# A Minibinder Against a Fungal Stress-Response A/B Barrel Protein

A phenylalanine on a helix, with alanine and threonine neighbours, distinguished the site examined on this target, a stress-response A/B barrel domain-containing protein from leotiomyceta. All structures were predicted, and every verdict on binding was computed from their interfaces rather than measured.

Target sequence: MPVYHVALFKLKPDADPNRICLWQELAHAMVGKVPGLLDLQAGPPLDFTARLAKGFDMGVVVLLDYVESLATMFTHPSHDQVHELYQEVCEDGSTVGYDIEF

Starting minibinder, 91 residues: NPGMSPKAQKQLDFRLFMAKLRQMAARIDRLSLDDLEELEALIELALTAKRLFKNYAVSPRDERRNRREIRRIRRILAAARRRRARAARAQ

This is the structural model for those sequences.
Amino acid sequence: MPVYHVALFKLKPDADPNRICLWQELAHAMVGKVPGLLDLQAGPPLDFTARLAKGFDMGVVVLLDYVESLATMFTHPSHDQVHELYQEVCEDGSTVGYDIEF
Amino acid sequence: NPGMSPKAQKQLDFRLFMAKLRQMAARIDRLSLDDLEELEALIELALTAKRLFKNYAVSPRDERRNRREIRRIRRILAAARRRRARAARAQ
Repeated sequence: MPVYHVALFKLKPDADPNRICLWQELAHAMVGKVPGLLDLQAGPPLDFTARLAKGFDMGVVVLLDYVESLATMFTHPSHDQVHELYQEVCEDGSTVGYDIEF
Repeated sequence: NPGMSPKAQKQLDFRLFMAKLRQMAARIDRLSLDDLEELEALIELALTAKRLFKNYAVSPRDERRNRREIRRIRRILAAARRRRARAARAQ
């Protein structure tokens, strides 16, 4: 059963826009490198519905072939720098995760 | 290496997973709040996804060793959460 791994992030007020951009680029670049990672899309809320984002500044949706690939993604070497950038630009303790198996 | 079999790739992935769990456990008191929650989620995934151990173990002995290691790391996490809770109450 495939999985959507969904995460919503609050950015630090002083986060460097260039580091946020690199974070998104490296996250997307994991597609094709991480076994079982089928697709990844990340970005800020759309302007039209931004007020519904409840203060979250960035979101990611990851499509995985199986739930086990979630562990593979989190521990894959290509994820290491993605994680470092995440810790640099995001408020600690504010990230929301929501995984949907279908 | 285009010649790596799917099984060999999964065994490598699992070794990396175990190495990451050990790394996080070794730094347990330095983990961010979100990293602590991530570790707990990864441990729960490992304990509930029985295929994760069996499909990627080289042998039944490896499977048993891996399960013991995951449970050991779970105990380390539980102790760390108790320490953080005590510290929060003392403030």

Each variant was made from, and compared with, the best design so far, called the parent. Mutated positions always belong to the binder.

## 1. Lys20Asn

Lys20, in helix 1, lay against target Thr75 and formed a salt bridge with target Asp80. All told, the Lys20Asn variant was predicted to bind more weakly and was set aside. It could not be placed reliably on the target. A short, neutral amide probably could not replace lysine's reach and charge.

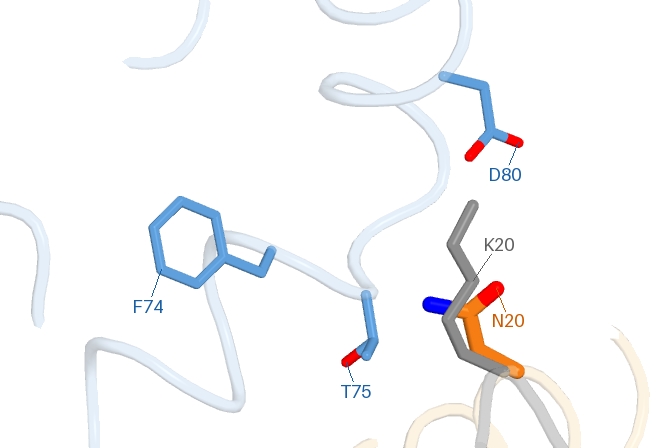
Lys20Asn beside target Phe74, Thr75 and Asp80, with the old side chain gray, the new one orange and target residues blue. Throughout, dashed lines are the polar contacts of just the one model drawn; a bond that most other predictions lack is treated as absent in the text.

## 2. Glu38Trp and Asn55Phe

Glu38, in helix 2, rested on target Phe74, while Asn55, in helix 3, had no steady partner. In summary, the pair was a large predicted improvement and gave the new parent.

Trp38 contacted target His5 and Phe74, and Phe55 met target Tyr66 and Glu68. Binder Tyr56 gained hydrogen bonds to the target's Glu68 backbone and Thr72 backbone and side chain. The new rings plausibly buried more surface than their polar predecessors, although neither mutation was tested alone.

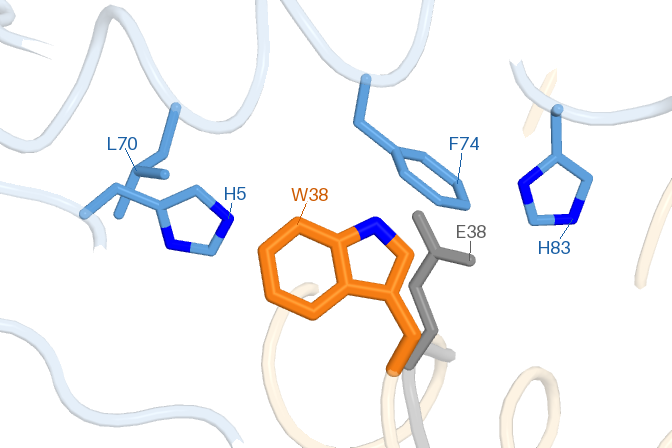
Glu38Trp among target His5, Leu70, Phe74 and His83.

## 3. Arg51Lys

Arg51, in helix 3, only grazed target Glu68. With the parent as the baseline, Arg51Lys sharply lowered predicted affinity and was dropped. Lys51 found no lasting contact, binder Phe55 left target Tyr66 and Glu68, and binder Asp13 left target Thr72. With charge conserved, the damage may have been indirect.

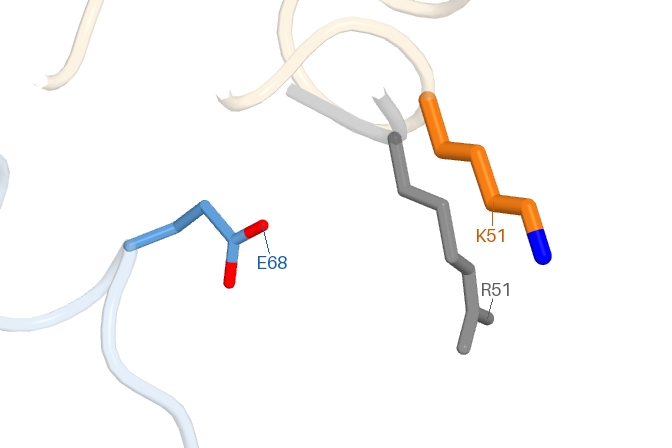
Arg51Lys near target Glu68.

## 4. Asp13Asn

Asp13, in helix 1, leaned on target Thr72. In terms of predicted binding, Asp13Asn was on par with the parent, which stayed in place. Asn13 kept the contact, suggesting that it required no charge. Binder Leu16 reached target Pro77, while binder Tyr56 lost its bond to the target's Glu68 backbone.

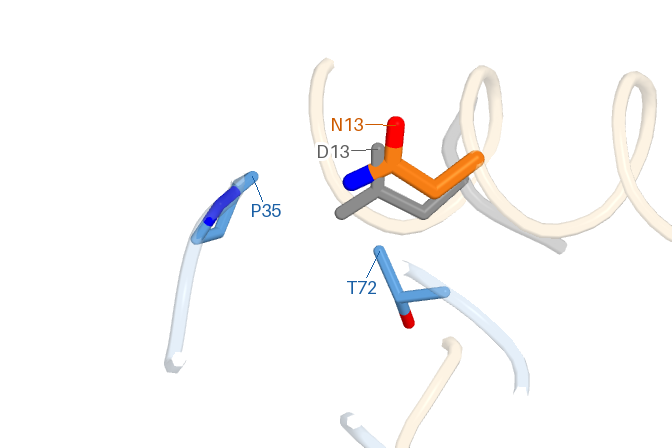
Asp13Asn with target Pro35 and Thr72.

## 5. Lys20Arg

In this parent, Lys20 touched target Phe74 and Thr75 and paired with target Asp80. The variant's computed affinity was far lower, so lysine stayed. Arg20 retained the salt bridge and hydrogen-bonded to the Phe74 backbone, but left Thr75. Binder Asp13, Leu42 and Phe55 lost target Thr72, Ala71 and Tyr66, respectively. Accommodating the broader guanidinium group may have shifted the interface.

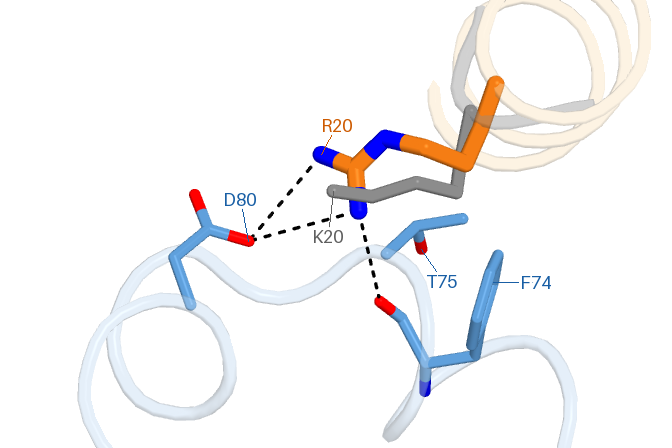
Lys20Arg beside target Phe74, Thr75 and Asp80.

## 6. Arg51Tyr

Here tyrosine replaced Arg51, which brushed target Glu68. Modelled binding was greatly diminished, and the parent stood. Tyr51 settled against Glu68, but binder Phe55 lost its target contacts and binder Tyr56 its bond to the Glu68 backbone. The new contact apparently came at the expense of its neighbours.

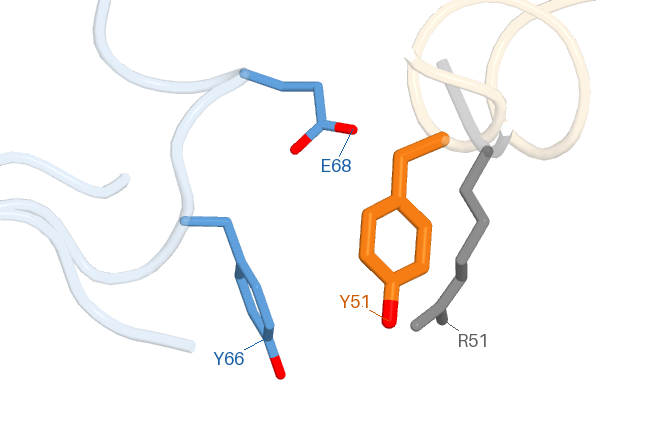
Arg51Tyr with target Tyr66 and Glu68.

## 7. Ala49Asn

Ala49, in the loop between helices 2 and 3, scarcely reached target Glu68. All told, the Ala49Asn variant was predicted to bind far more strongly and became the parent.

Asn49 hydrogen-bonded to Glu68, which a methyl side chain cannot do, and this probably drove the gain. Binder Leu16 also picked up target Pro77, although binder Met24 and Leu45 lost target Phe74 and Val67, respectively.

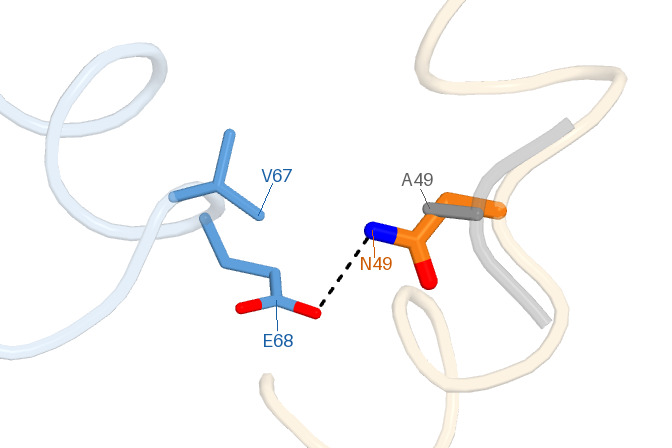
Ala49Asn near target Val67 and Glu68.

## 8. Leu52Phe

Leu52, in helix 3, sat against target Glu68. The prediction for Leu52Phe amounted to an improvement, and it was carried forward. Phe52 lay on target Ala71 instead, where the small side chain plausibly left room for a ring. Binder Phe17, Leu45 and Tyr56 gained packing with target Thr75, Val67 and Glu68, respectively, suggesting a closer overall fit.

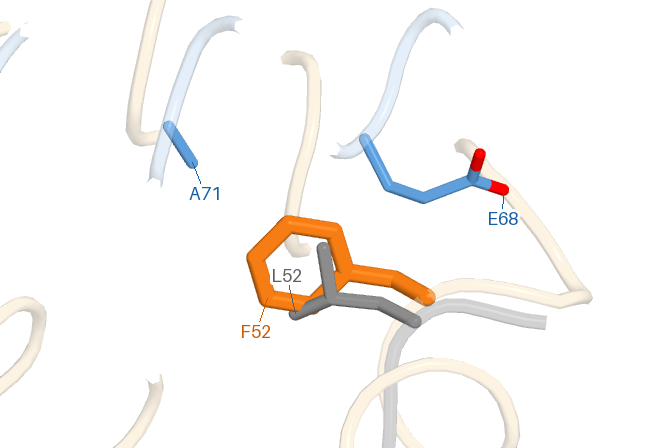
Leu52Phe with target Glu68 and Ala71.

## 9. Phe17Arg and Tyr56Pro

Phe17, in helix 1, covered target Ala71 and Thr75; Tyr56, in helix 3, hydrogen-bonded to target Glu68 and Thr72. Against the parent, the pair greatly lowered predicted affinity and was discarded. No dependable bound arrangement emerged. Either a charge at a packed position or a proline within a helix could have been responsible.

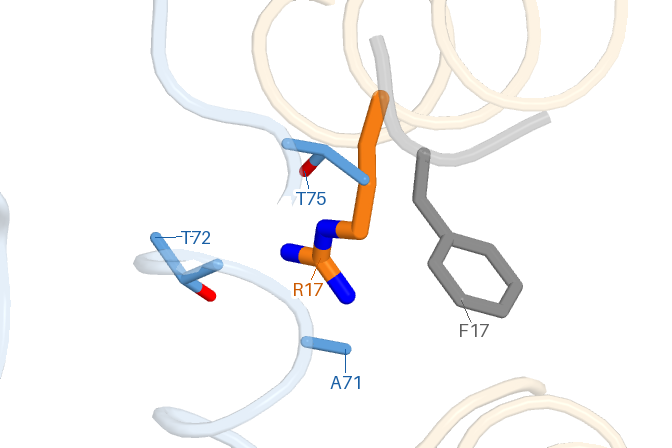
Phe17Arg beside target Ala71, Thr72 and Thr75.

## 10. Asp34Glu

Asp34, in helix 2, hydrogen-bonded to target Tyr86 and the target loop at Asp92 and Gly93, despite Asp92's like charge. For binding, Asp34Glu was expected to match the parent and was not adopted. Glu34 held Tyr86, but both it and binder Leu33 released the loop. Reduced repulsion may have offset the lost bonds.

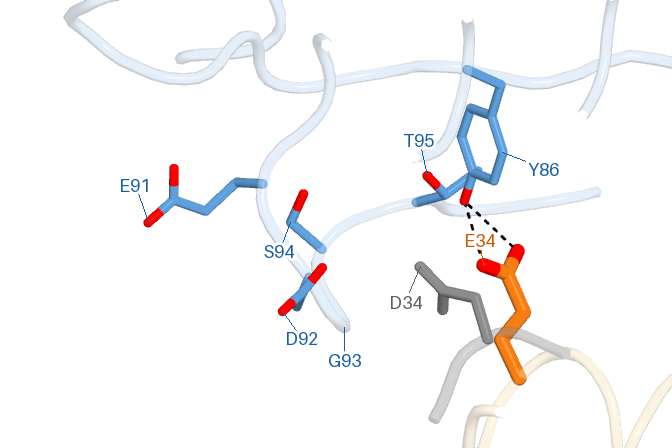
Asp34Glu with target Tyr86 and the loop from Glu91 to Thr95.

## 11. Leu45Pro

Leu45, in helix 2, contacted target Val67. Predicted affinity was lower for this variant than for the parent, so leucine remained. Pro45 made no stable contact, and binder Leu33 lost its packing on target Asp92 and Gly93. Proline, which lacks a backbone amide hydrogen, probably disturbed the helix as well as removing a nonpolar contact.

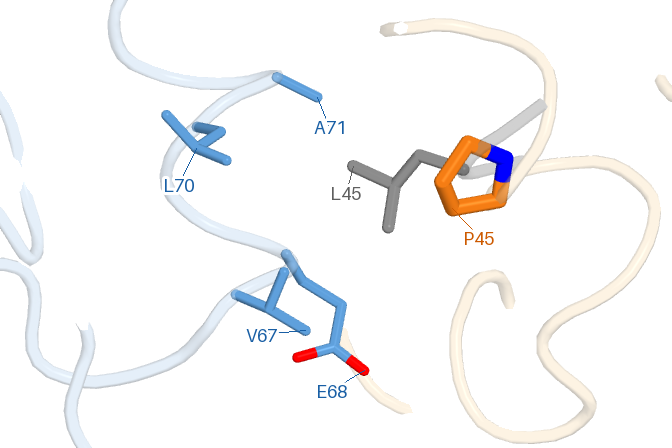
Leu45Pro near target Val67, Glu68, Leu70 and Ala71.

## 12. Ser32Asn

This mutation altered Ser32, a loop residue at the fringe of target Gln87 and Asp92. Modelled binding was essentially unaffected, and the parent was retained. Asn32 touched and hydrogen-bonded to Asp92, while binder Tyr56 lost its packing on target Glu68. Competition from water may have limited the new bond's value.

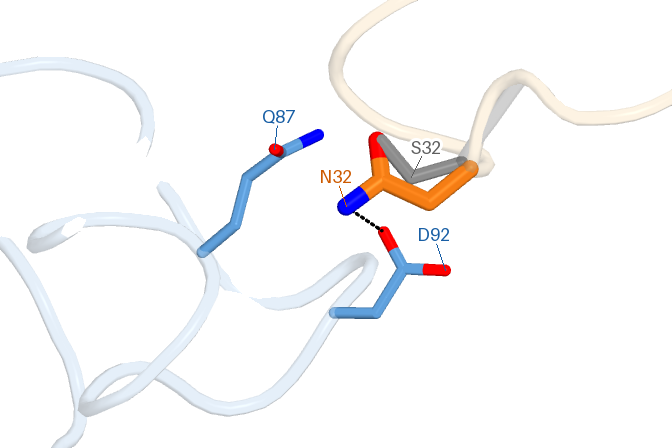
Ser32Asn beside target Gln87 and Asp92.

## 13. Ser32Val

The same serine, skimming target Gln87 and Asp92, became valine. Overall, the variant was predicted to bind no differently and was not kept. Val32 rested on Asp92, while binder Leu33 and Tyr56 lost some packing. Position 32 seemed indifferent to polarity.

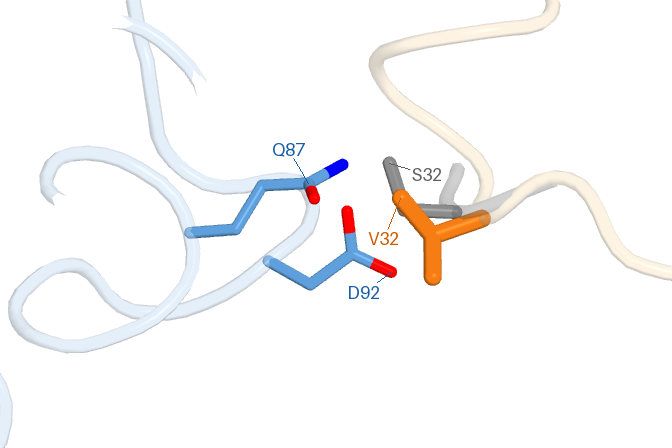
Ser32Val beside target Gln87 and Asp92.

## 14. Leu45Phe and Arg51Lys

Leu45 touched target Val67, and Arg51 by now formed a salt bridge with target Glu68. In sum, the pair was a neutral change in predicted binding and was not adopted.

Phe45 spread across target Val67, Glu68 and Ala71, but Lys51 lost the bridge and binder Phe52 lost Ala71. The larger residue at 45 may have compensated for lysine, or this parent may simply have depended less on arginine.

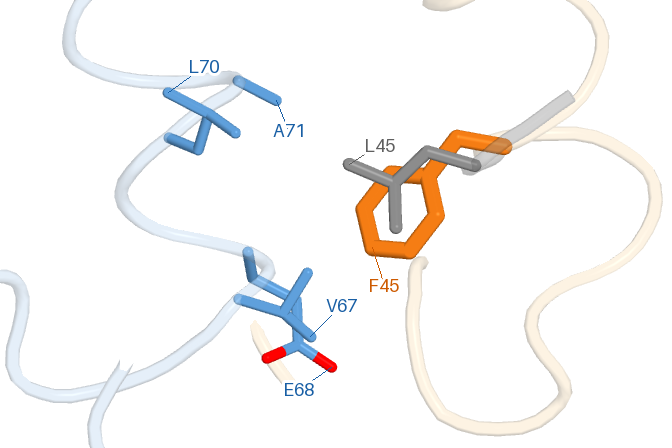
Leu45Phe among target Val67, Glu68, Leu70 and Ala71.

## 15. Asp35Asn

Asp35, in helix 2, hydrogen-bonded to target His83 and Gln87. Asp35Asn kept computed affinity at baseline, leaving the parent unchanged. Asn35 bonded to and lay against His83 but let go of Gln87, so neither the charge nor the Gln87 bond appeared essential.

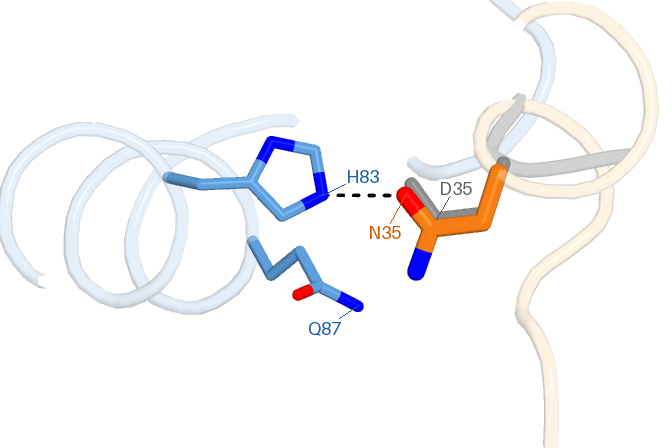
Asp35Asn with target His83 and Gln87.

## 16. Phe17Trp and Lys20Arg

In helix 1, Phe17 met target Ala71 and Thr75, and Lys20 met target Thr75 and Asp80. In terms of predicted binding, the double mutant was inferior to the parent and was dropped. Both new residues kept the same partners, so the contacts did not explain the decline. Arginine's earlier result made it a suspect, but tryptophan was never tested alone.

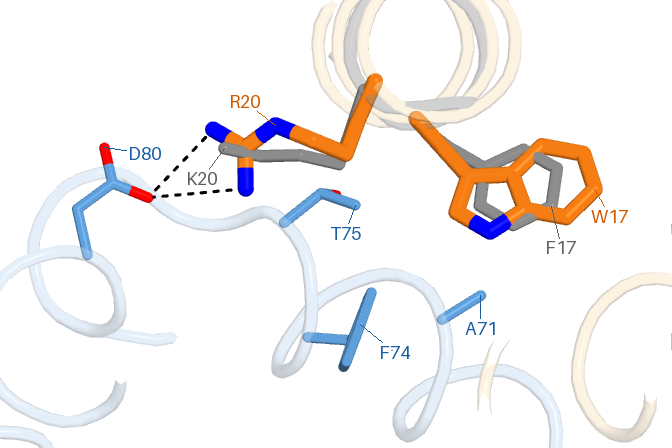
Lys20Arg and Phe17Trp with target Ala71, Phe74, Thr75 and Asp80.

## 17. Leu16Arg and Tyr56Phe

Leu16, in helix 1, touched target Pro77; Tyr56 lay on target Glu68 and hydrogen-bonded to it and to target Thr72. The variant's expected affinity was similar, and the parent stood. Arg16 still met Pro77, and Phe56 still met Glu68, though the hydrogen bonds were gone. The ring perhaps mattered more than the hydroxyl, unless Arg16 masked a loss.

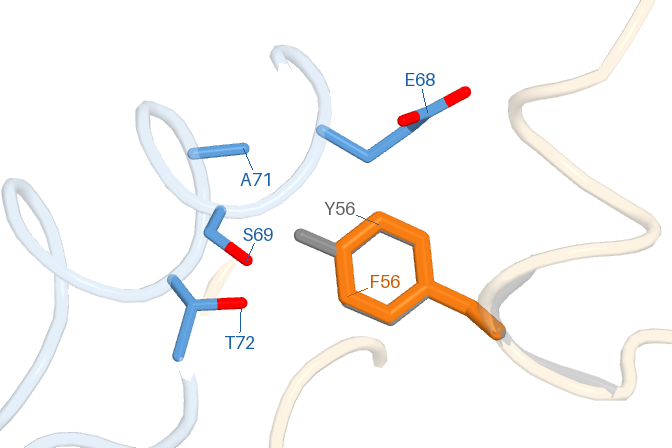
Tyr56Phe near target Glu68, Ser69, Ala71 and Thr72.

## 18. Phe17Leu

Here leucine replaced Phe17, which covered target Ala71 and Thr75. Predicted binding was about the same, and phenylalanine stayed. Leu17 preserved both contacts, although binder Phe52 slipped off Ala71. A nonpolar side chain apparently sufficed without being aromatic.

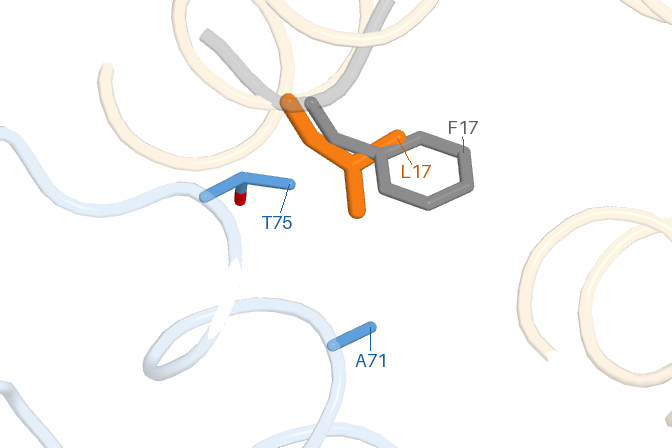
Phe17Leu beside target Ala71 and Thr75.

## 19. Arg51Gln

Arg51, salt-bridged to target Glu68, became an uncharged glutamine. All told, the variant was predicted to bind much like the parent and was not retained. Gln51 hardly reached Glu68, and binder Phe17 and Tyr56 lost some packing. The bridge seemed dispensable, so the earlier losses at this position probably depended on the surrounding interface or the particular replacement.

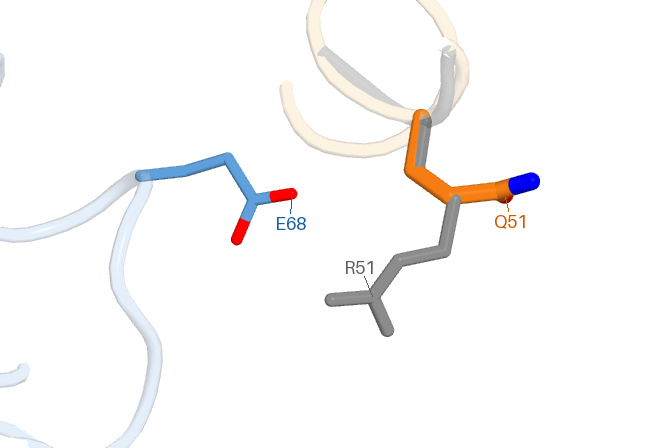
Arg51Gln near target Glu68.

## The resulting design and the target's preferences

The best design was variant 8, which carried Glu38Trp, Ala49Asn, Leu52Phe and Asn55Phe. Its interface was modelled with confidence, and its predicted binding was far better than that of the start.

Final sequence: NPGMSPKAQKQLDFRLFMAKLRQMAARIDRLSLDDLEWLEALIELALTNKRFFKFYAVSPRDERRNRREIRRIRRILAAARRRRARAARAQ

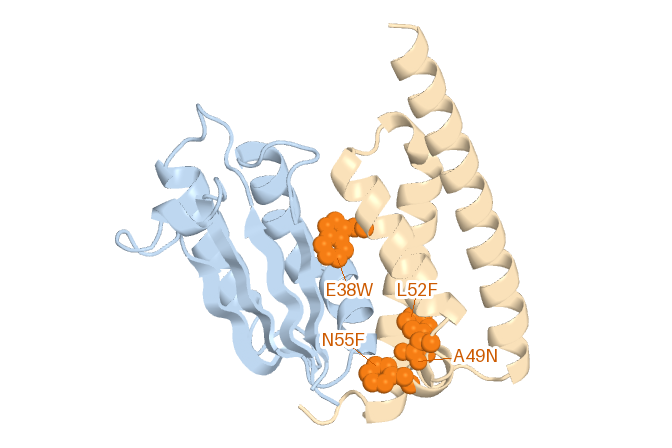
The final complex, with the target pale blue, the binder pale orange and side chains that differ from the start as orange spheres.

The predictions favored aromatic cover on and around the target's helical face: binder Trp38 against target His5 and Phe74 together with binder Phe55 against target Tyr66 and Glu68, and binder Phe52 over target Ala71. They also favored specific polar partners, namely asparagine at 49 bonding to target Glu68 and lysine at 20 pairing with target Asp80. Nonpolar residues suited binder positions 17 and 45, and a ring suited 56.

Binder positions 13, 32, 34 and 35 tolerated modest changes without predicted gain. The predictions disfavored asparagine or arginine at 20, proline at 45, and arginine at 17 combined with proline at 56. Arginine was the safest choice at 51, where replacements were costly when Phe55 also lost its hold on the target.